Designing a Minibinder Against a Pandoraea Chagasin-Domain Protein

The starting design was a 67-residue minibinder that laid its fourth strand along a strand of the target, the proteinase inhibitor I42 chagasin domain-containing protein from Pandoraea. All structures and binding effects described here were computed rather than measured, and may be mistaken.

Target sequence: MDTTGVAWRAALFAVCMLGASTAGASPPFPPDTIEVEAAVGQKVPIWEQSNYSVLCRDLGTPTFELDSKPALGEVTPEWITYTVPVGQRCEQMKFSGMIVWYQAGSTPGTDEVVWTVGFPREFGSRTPGSGEHRVTTKIVIR

Starting design: MTKYYRISDDIRARVRDDERDGEPTTTVTIIRQEPNEPVIVRSIEFPGPMDDPRRQAREALDIFLGR

The predicted pose of the binder on its target:
């Protein structure tokens, strides 16, 4: 007389405990949360971006949208010209870019801002939101 | 299709199928993220569909590093 269920208990549990993180998983790309320190009154750069093609074509100026206002400082974009270094493809050519700045105010403390960078004139992306990236910046002002 | 490469502790690359004006392209994005430094993002577009993503990533990396 054989009844069920006596041989199955022990063999299946050993493998599942090793998969706490998936192999090859990456943090968000680009990062969606960054941390910044600034002195009172300091202006610090938090992000720099430029885009161009290997055919030496400017892919357009990144866009900036402020999604939430910071309480203790100010976030501002600055549109820049990136010059390709000598010795590279497209050397010495100039392409549109952007730096994002945080200007700390006069009050120490913690601050947080949410903003979005976008890629104007990007066509044909099949991934929703692929031309935009939302960033949360956490700031400690000292 | 999207491929990700970790080049170093601070530098990562993404190679992605993309499109411009109805034509297939491949976009390589290189980021550098270091503590207390600005995040640097550079996207470099190649004509045509993804072909050899490791080679395309290396070319974009050389451009990013100034080589």
């Amino acid at each position: 007389m054989d009844t069920t269920g006596v041989a199955w208990r022990a063999a299946l549990f050993a493998v599942c405990m090793l998969g706490a993180s998936t192999a090859g998983a990456s943090p968000p790309f680009p990062p969606d949360t960054i941390e910044v320190e600034a002195a009172v009154g300091q202006k610090v750069p938090i992000w720099e971006q430029s885009n161009y093609s290997v055919l030496c074509r400017d892919l357009g100026t990144p866009t900036f949208e402020l999604d939430s206002k910071p309480a203790l400082g100010e976030v501002t974009p600055e549109w820049i010209t990136y010059t390709v270094p000598v010795g590279q493809r497209c050397e010495q050519m100039k392409f549109s870019g952007m730096i994002v700045w945080y200007q700390a105010g006069s009050t120490p403390g913690t601050d947080e801002v949410v903003w979005t960078v976008g890629f104007p004139r990007e066509f044909g992306s099949r991934t929703p939101g692929s031309g935009e990236h939302r960033v949360t910046t956490k700031i400690v002002i000292r | 299709m999207t491929k990700y490469y970790r080049i170093s502790d601070d530098i990562r690359a993404r190679v992605r199928d993309d499109e411009r004006d109805g034509e297939p392209t491949t976009t390589v994005t290189i980021i550098r993220q270091e503590p207390n430094e600005p995040v640097i993002v550079r996207s470099i577009e190649f004509p045509g569909p993804m072909d050899d993503p490791r080679r395309q990533a290396r070319e974009a990396l050389d451009i990013f590093l100034g080589r």

Binder residues Val39, Val41, Ser43 and Glu45 formed a ladder of backbone hydrogen bonds with the target from Ile46 to Val54. Beside it, the binder's Tyr4, Arg12, Arg14, Thr29 and Ile31 gathered around target Phe29. Each candidate carried substitutions in the binder and was compared with the baseline, the best design up to that point.

1. Changing Arg14 to Met was predicted to impair binding. Arginine had both rested against target Phe29 and hydrogen-bonded to its backbone. Methionine kept the nonpolar contact, but its side chain had no hydrogen-bond donor, which probably explained the cost.

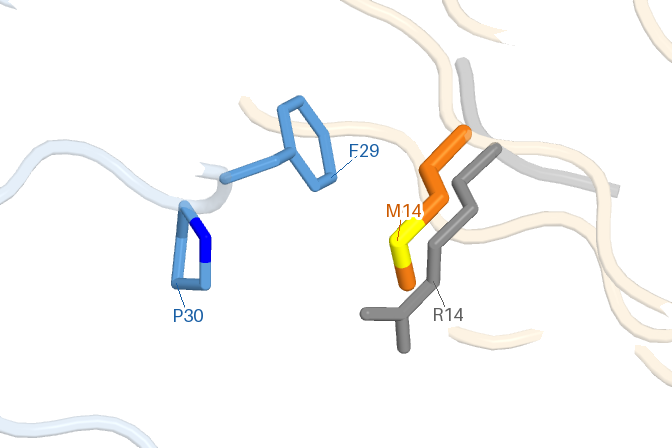
Arg14 to Met near target Phe29 and Pro30, with the old side chain gray, the new one orange and target residues blue. Each close-up shows one of several predicted models, with close polar atoms joined by dashes; the text follows the consensus of the predictions, so the two can differ.

2. Together, Tyr4 to Arg, Glu45 to Lys and Glu59 to Tyr were predicted to be damaging. The candidate could not be placed reliably on the target. In the baseline, Tyr4 had touched target Phe29, Glu45 had lain against target Ser53 and Leu59, and Glu59 had formed a salt bridge with target Arg89. Disturbing any of these could have mattered.

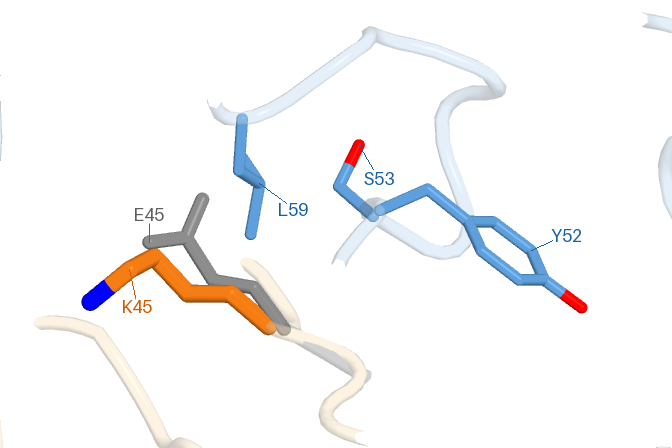
Glu45 to Lys, overlaid on the baseline pose, near target Tyr52, Ser53 and Leu59.

3. A candidate with Thr29 to Val, Pro38 to Phe and Val41 to Arg was predicted to impair binding. No dependable pose emerged. A long, charged arginine may have fitted poorly where valine had met target Trp47 and Gln49, though the other substitutions also altered interface residues.

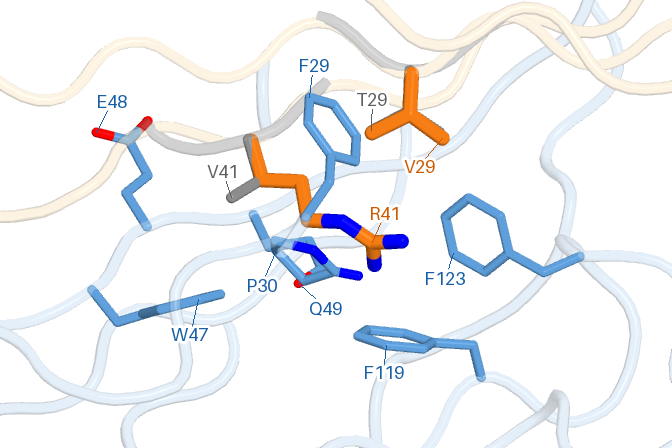
Val41 to Arg and Thr29 to Val, with target Phe29, Trp47 and Gln49.

4. The combination of Arg16 to Glu, Thr27 to Val and Val41 to Ser was predicted to improve binding greatly, and became the baseline. Ser41 preserved the strand pairing and the contact with target Trp47 while adding hydrogen bonds to target Gln49 and His133, so a small hydroxyl appeared to suit this partly polar site. Position 16 traded a salt bridge with target Glu122 for hydrogen bonds to target Ser130 and the Gly131 backbone. Position 27 made no lasting contact before or after. The individual contributions could not be separated.

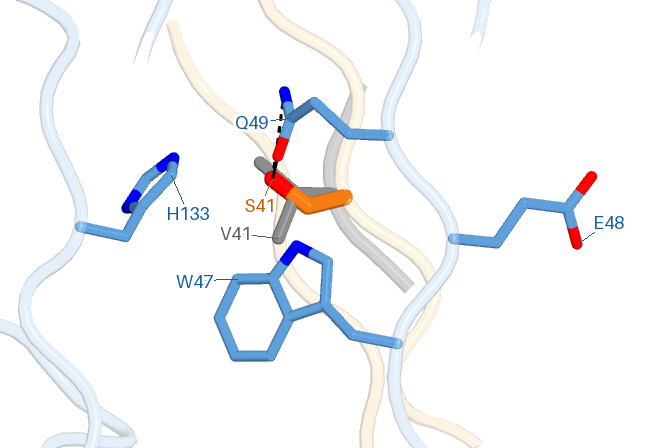
Val41 to Ser among target Trp47, Glu48, Gln49 and His133.

5. Arg14 to Met, Glu19 to Arg and Ile31 to Val were jointly predicted to be advantageous, and all were kept. Met14 lay against target Phe29 and His133, giving up arginine's bond to the target Glu132 backbone. Position 19 lost its salt bridge with target Arg126, and Val31 drew away from target Phe29 and His133. These changes, mostly losses, did not explain the gain, but a substitution that had been damaging alone could evidently belong to a better design.

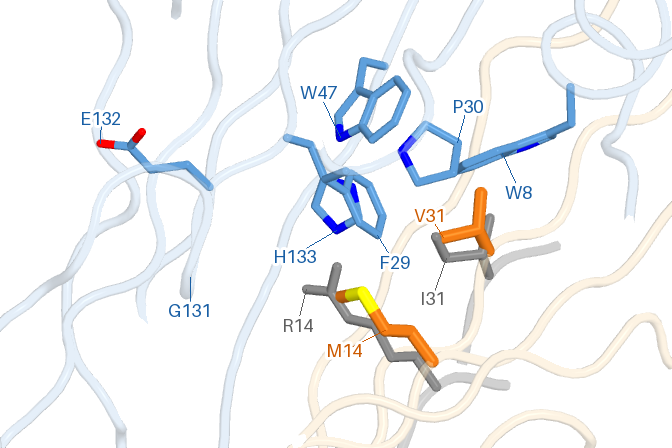
Arg14 to Met and Ile31 to Val, with target Phe29, Trp47 and His133.

6. Ser43 to Tyr was predicted to be damaging. The backbone pairing survived and the ring reached target Phe119, but serine's hydrogen bond to target Asn51 disappeared. The binder also shifted, separating its Arg42 from target Tyr82. Extra aromatic surface apparently did not repay these losses.

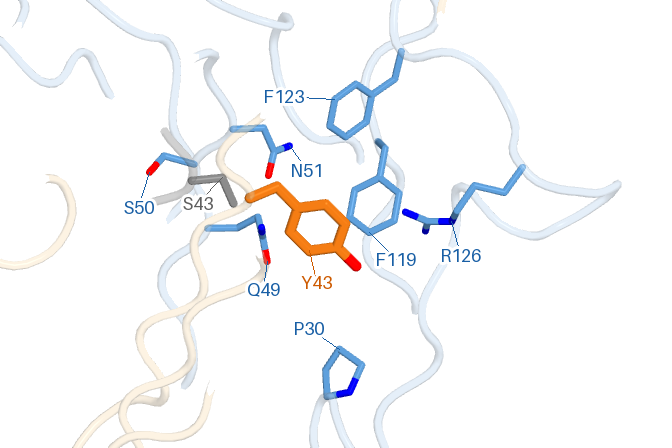
Ser43 to Tyr beside target Asn51 and Phe119.

7. Combining Asp9 to Gln, Arg12 to Ser and Ser43 to Val was predicted to impair binding. Position 9 stayed clear of the target, while Ser12 gained contact with target Phe29. Valine, like tyrosine, lost the hydrogen bond to target Asn51, and the pose moved again, suggesting that position 43 needed a short polar side chain.

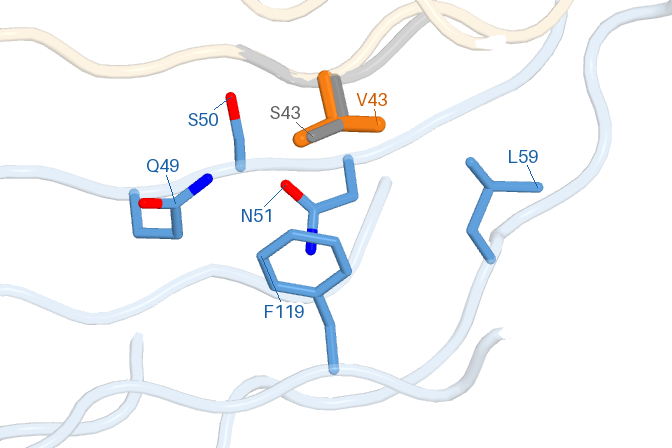
Ser43 to Val near target Ser50, Asn51 and Phe119.

8. On its own, Arg12 to Ser was predicted to improve binding, and it entered the baseline. Arginine had by now lost any steady target contact, whereas serine sat against target Phe29. Elsewhere, binder Arg6 gained a salt bridge with target Asp32, and binder Val27 and Val31 met target Phe119 and Trp47, respectively. Trimming an idle side chain may have let the sheet settle closer. The result also implicated the previous candidate's other substitutions, most plausibly Val43.

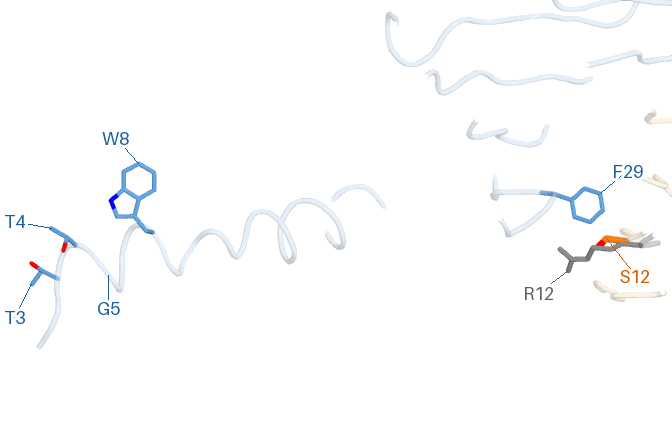
Arg12 to Ser with target Trp8 and Phe29.

9. Ser43 to Leu, Glu45 to Ser and Gly66 to Ser were predicted to be severely damaging as a set. Leucine could not keep the hydrogen bonds to target Asn51, and the shorter Ser45 no longer reached target Ser53 and Leu59. Position 66 remained peripheral. The pose shifted although both strand positions kept their backbone pairing, suggesting that side chains helped set the binder's orientation.

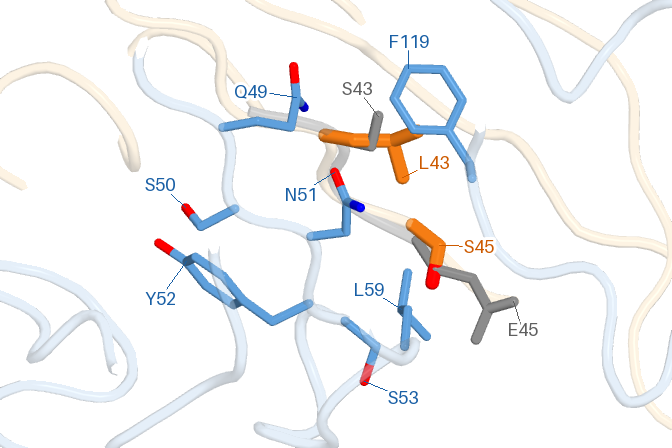
Ser43 to Leu and Glu45 to Ser, with target Asn51, Ser53 and Leu59.

10. Introducing Glu16 to Ala, Gly22 to Lys and Arg42 to Leu was predicted to impair binding sharply. Alanine removed the salt bridge that Glu16 had by then formed with target Arg121, and Lys22 lost glycine's backbone hydrogen bond to target Glu122. Leu42 still touched target Tyr52 and Tyr82 but could not reproduce arginine's hydrogen bonds to target Ser50 and Tyr82. The binder moved, perhaps through losing several polar anchors at once.

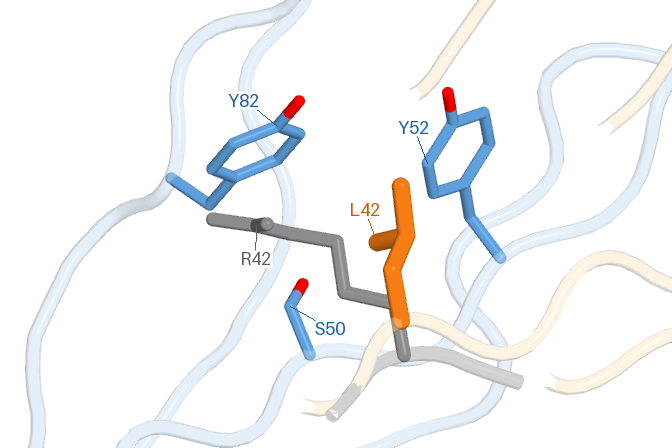
Arg42 to Leu near target Ser50, Tyr52 and Tyr82, with the old binder overlaid on the new pose.

11. The single substitution Val31 to Arg was predicted to be damaging. Arginine retained contact with target Phe29 and Trp47 and exchanged target Pro30 for Pro31 and His133. However, binder Arg6 parted from target Asp32, and binder Val27 from target Phe119. The longer side chain may have unsettled the surrounding fit.

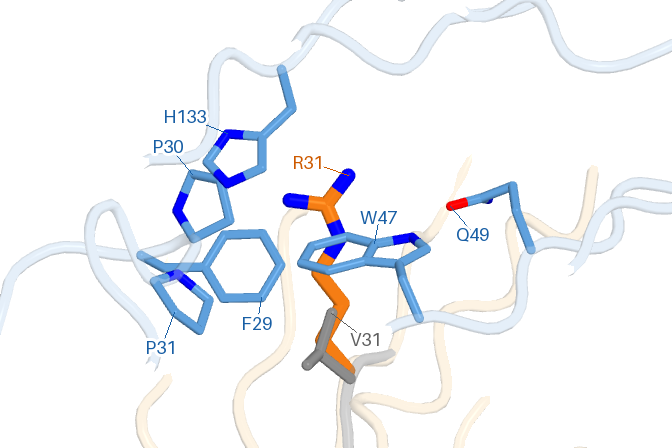
Val31 to Arg among target Phe29, Pro31, Trp47 and His133.

12. A candidate bearing Asp18 to Leu, Val27 to Asn and Arg42 to Ile was predicted to impair binding greatly. Leu18 lost the salt bridge to target Arg121, Asn27 left target Phe119 and Arg121, and the pose shifted. Isoleucine at 42, like leucine, stayed against the target's tyrosines without hydrogen bonding, hinting that nonpolar contact alone was insufficient there.

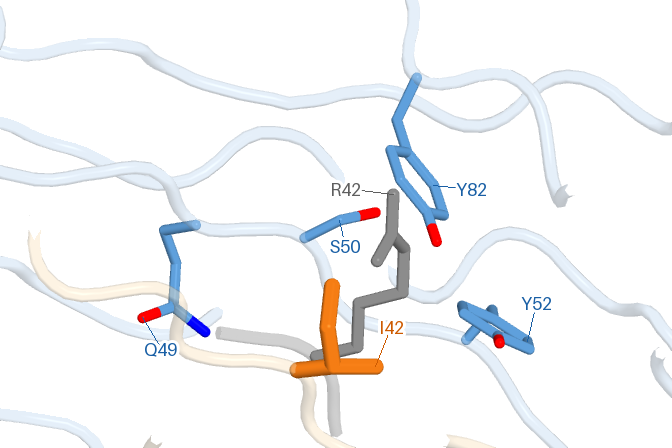
Arg42 to Ile beside target Ser50, Tyr52 and Tyr82.

13. Taken together, Asp18 to Gln, Gln33 to Arg and Phe46 to Val were predicted to be highly damaging. Neutral Gln18 touched target Phe119 instead of pairing with target Arg121. Arg33 met target Pro31, abandoning glutamine's contact with target Ile34 and its bond to the Glu35 backbone. Val46 only grazed target Val54, where phenylalanine had rested. Each loss may have contributed.

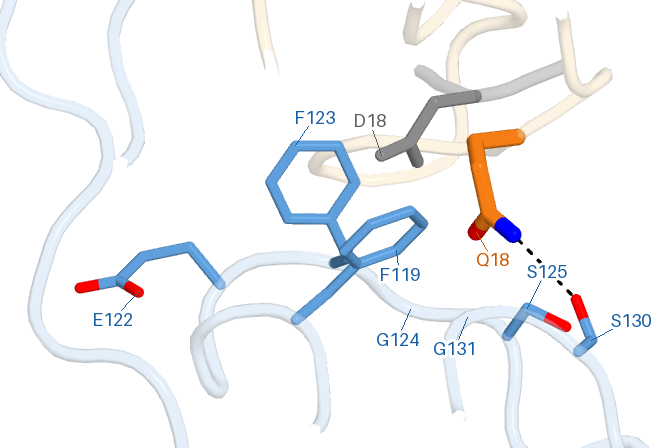
Asp18 to Gln near target Phe119, Glu122 and Ser130.

14. Gly22 to Asn, Ser41 to Val and Phe46 to Pro were predicted to impair binding severely. The placement was too uncertain to assign contacts. Valine removed the hydroxyl that had bonded to target Gln49, but the starting design had docked with valine there. Proline distorting the pairing strand, or the loss of a flexible loop glycine, may therefore have contributed.

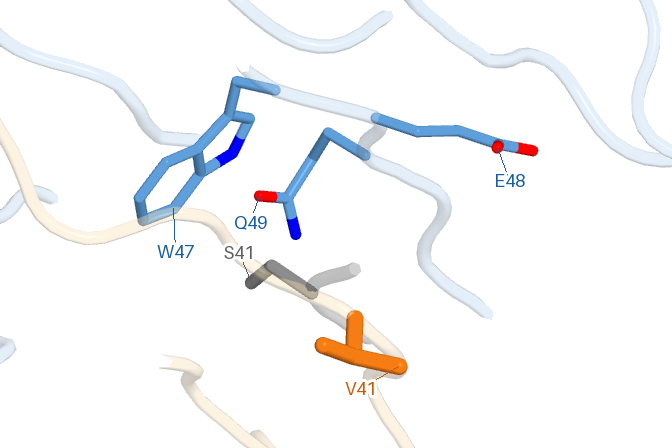
Ser41 to Val, overlaid on the baseline pose, with target Trp47, Glu48 and Gln49.

15. With Asp17 to Trp, Arg42 to His and Gly66 to Asn, the change was predicted to be strongly damaging. Trp17 found no stable partner, while Asn66 gained a hydrogen bond to target Gln88. Histidine kept the bond to target Ser50 but lost the bond to target Tyr82 and the contact with target Tyr52, consistent with a need for arginine's reach. Salt bridges to target Asp32 and Arg57 also vanished.

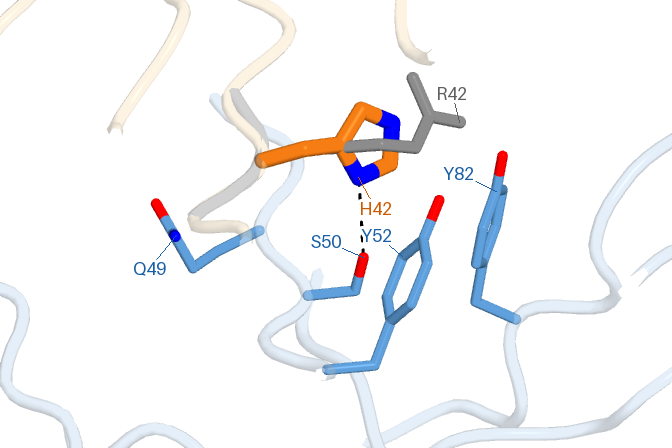
Arg42 to His with target Ser50, Tyr52 and Tyr82.

16. Substituting Tyr4 to Phe, Glu16 to Asp and Ile44 to Arg was predicted to impair binding heavily. Without a trustworthy pose, the cause remained open. Phenylalanine removed a hydroxyl from the ring beside target Phe29, aspartate shortened the reach toward target Arg121, and arginine added charge where isoleucine had brushed target Tyr52 and Val54.

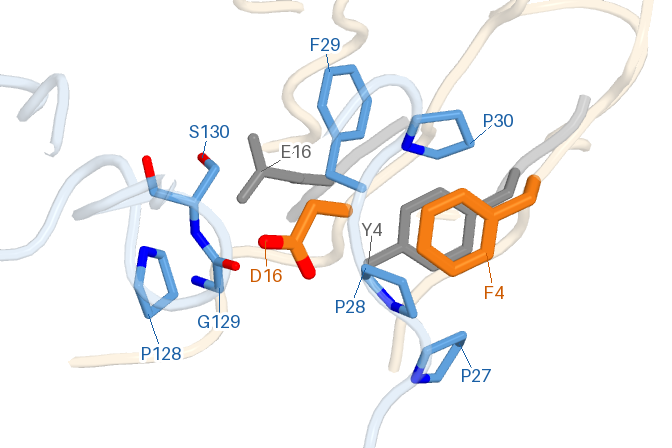
Tyr4 to Phe and Glu16 to Asp, with target Phe29, Gly129 and Ser130.

17. Ile40 to Leu alone was predicted to be very damaging. Both isomers lay against target Glu48, so the local contacts did not explain the effect. Farther away, the binder's links to target Asp32 through Arg6 and to target Phe119 through Val27 were lost. Beta-branched isoleucine generally favors strands and may have held this edge in shape.

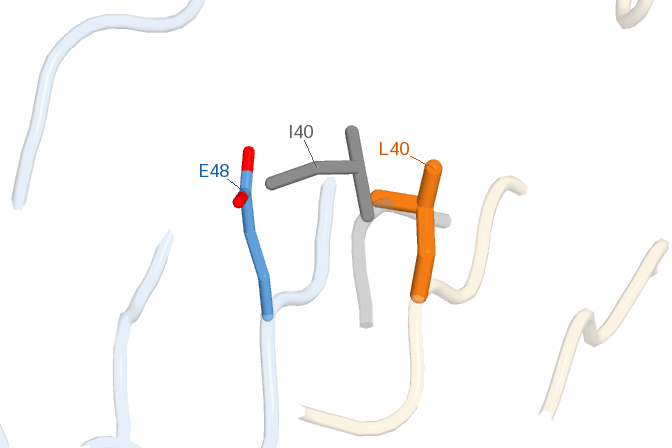
Ile40 to Leu beside target Glu48.

18. The set Val39 to Ala, Ser41 to Arg and Arg42 to Lys was predicted to impair binding greatly. No convincing arrangement on the target was found. Alanine offered less surface to target Ile34 and Trp47, arginine probably crowded the site that serine had occupied, and lysine lacked the branched head that had bonded to target Ser50 and Tyr82.

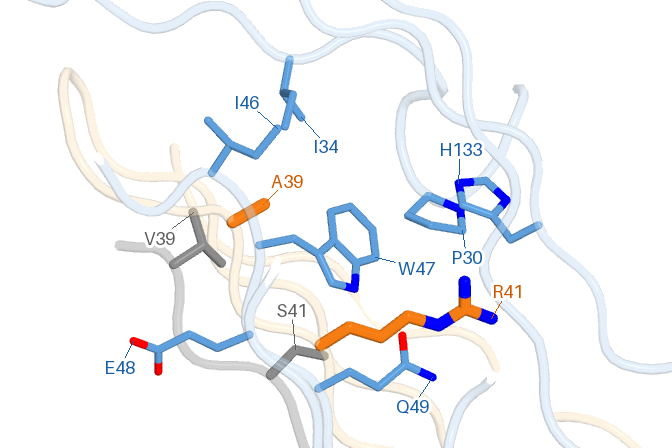
Ser41 to Arg and Val39 to Ala, with target Ile34, Trp47 and Gln49.

The best design overall was candidate 8, which had a confidently modelled interface and was predicted to bind far better than the start. It carried Arg12 to Ser, Arg14 to Met, Arg16 to Glu, Glu19 to Arg, Thr27 to Val, Ile31 to Val and Val41 to Ser.

Final design: MTKYYRISDDISAMVEDDRRDGEPTTVVTIVRQEPNEPVISRSIEFPGPMDDPRRQAREALDIFLGR

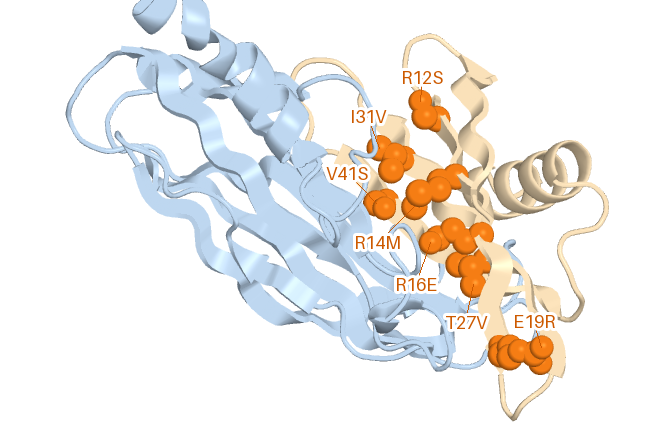
The final complex, with the target pale blue, the binder pale orange and side chains that differ from the start as orange spheres.

The predictions favored a binder built around an edge strand paired with target Ile46 to Val54. Along it, they preferred valine at 39 against target Trp47, isoleucine at 40, small hydrogen-bonding serines at 41 and 43 for target Gln49 and Asn51, and arginine at 42 for target Ser50 and Tyr82. Binder Glu45 and Phe46 supplied the reach to target Leu59 and Val54. Around target Phe29, the favored binder offered Tyr4, Met14 and compact residues at 12, 29 and 31, while its acidic Glu16 and Asp18 met target Arg121.

Single substitutions argued most directly against arginine at binder positions 12 and 31, tyrosine at 43 and leucine at 40. Combined substitutions, less conclusively, argued against arginine at 41, aliphatic residues at 43, replacing Arg42 and neutralizing the acids at 16 and 18.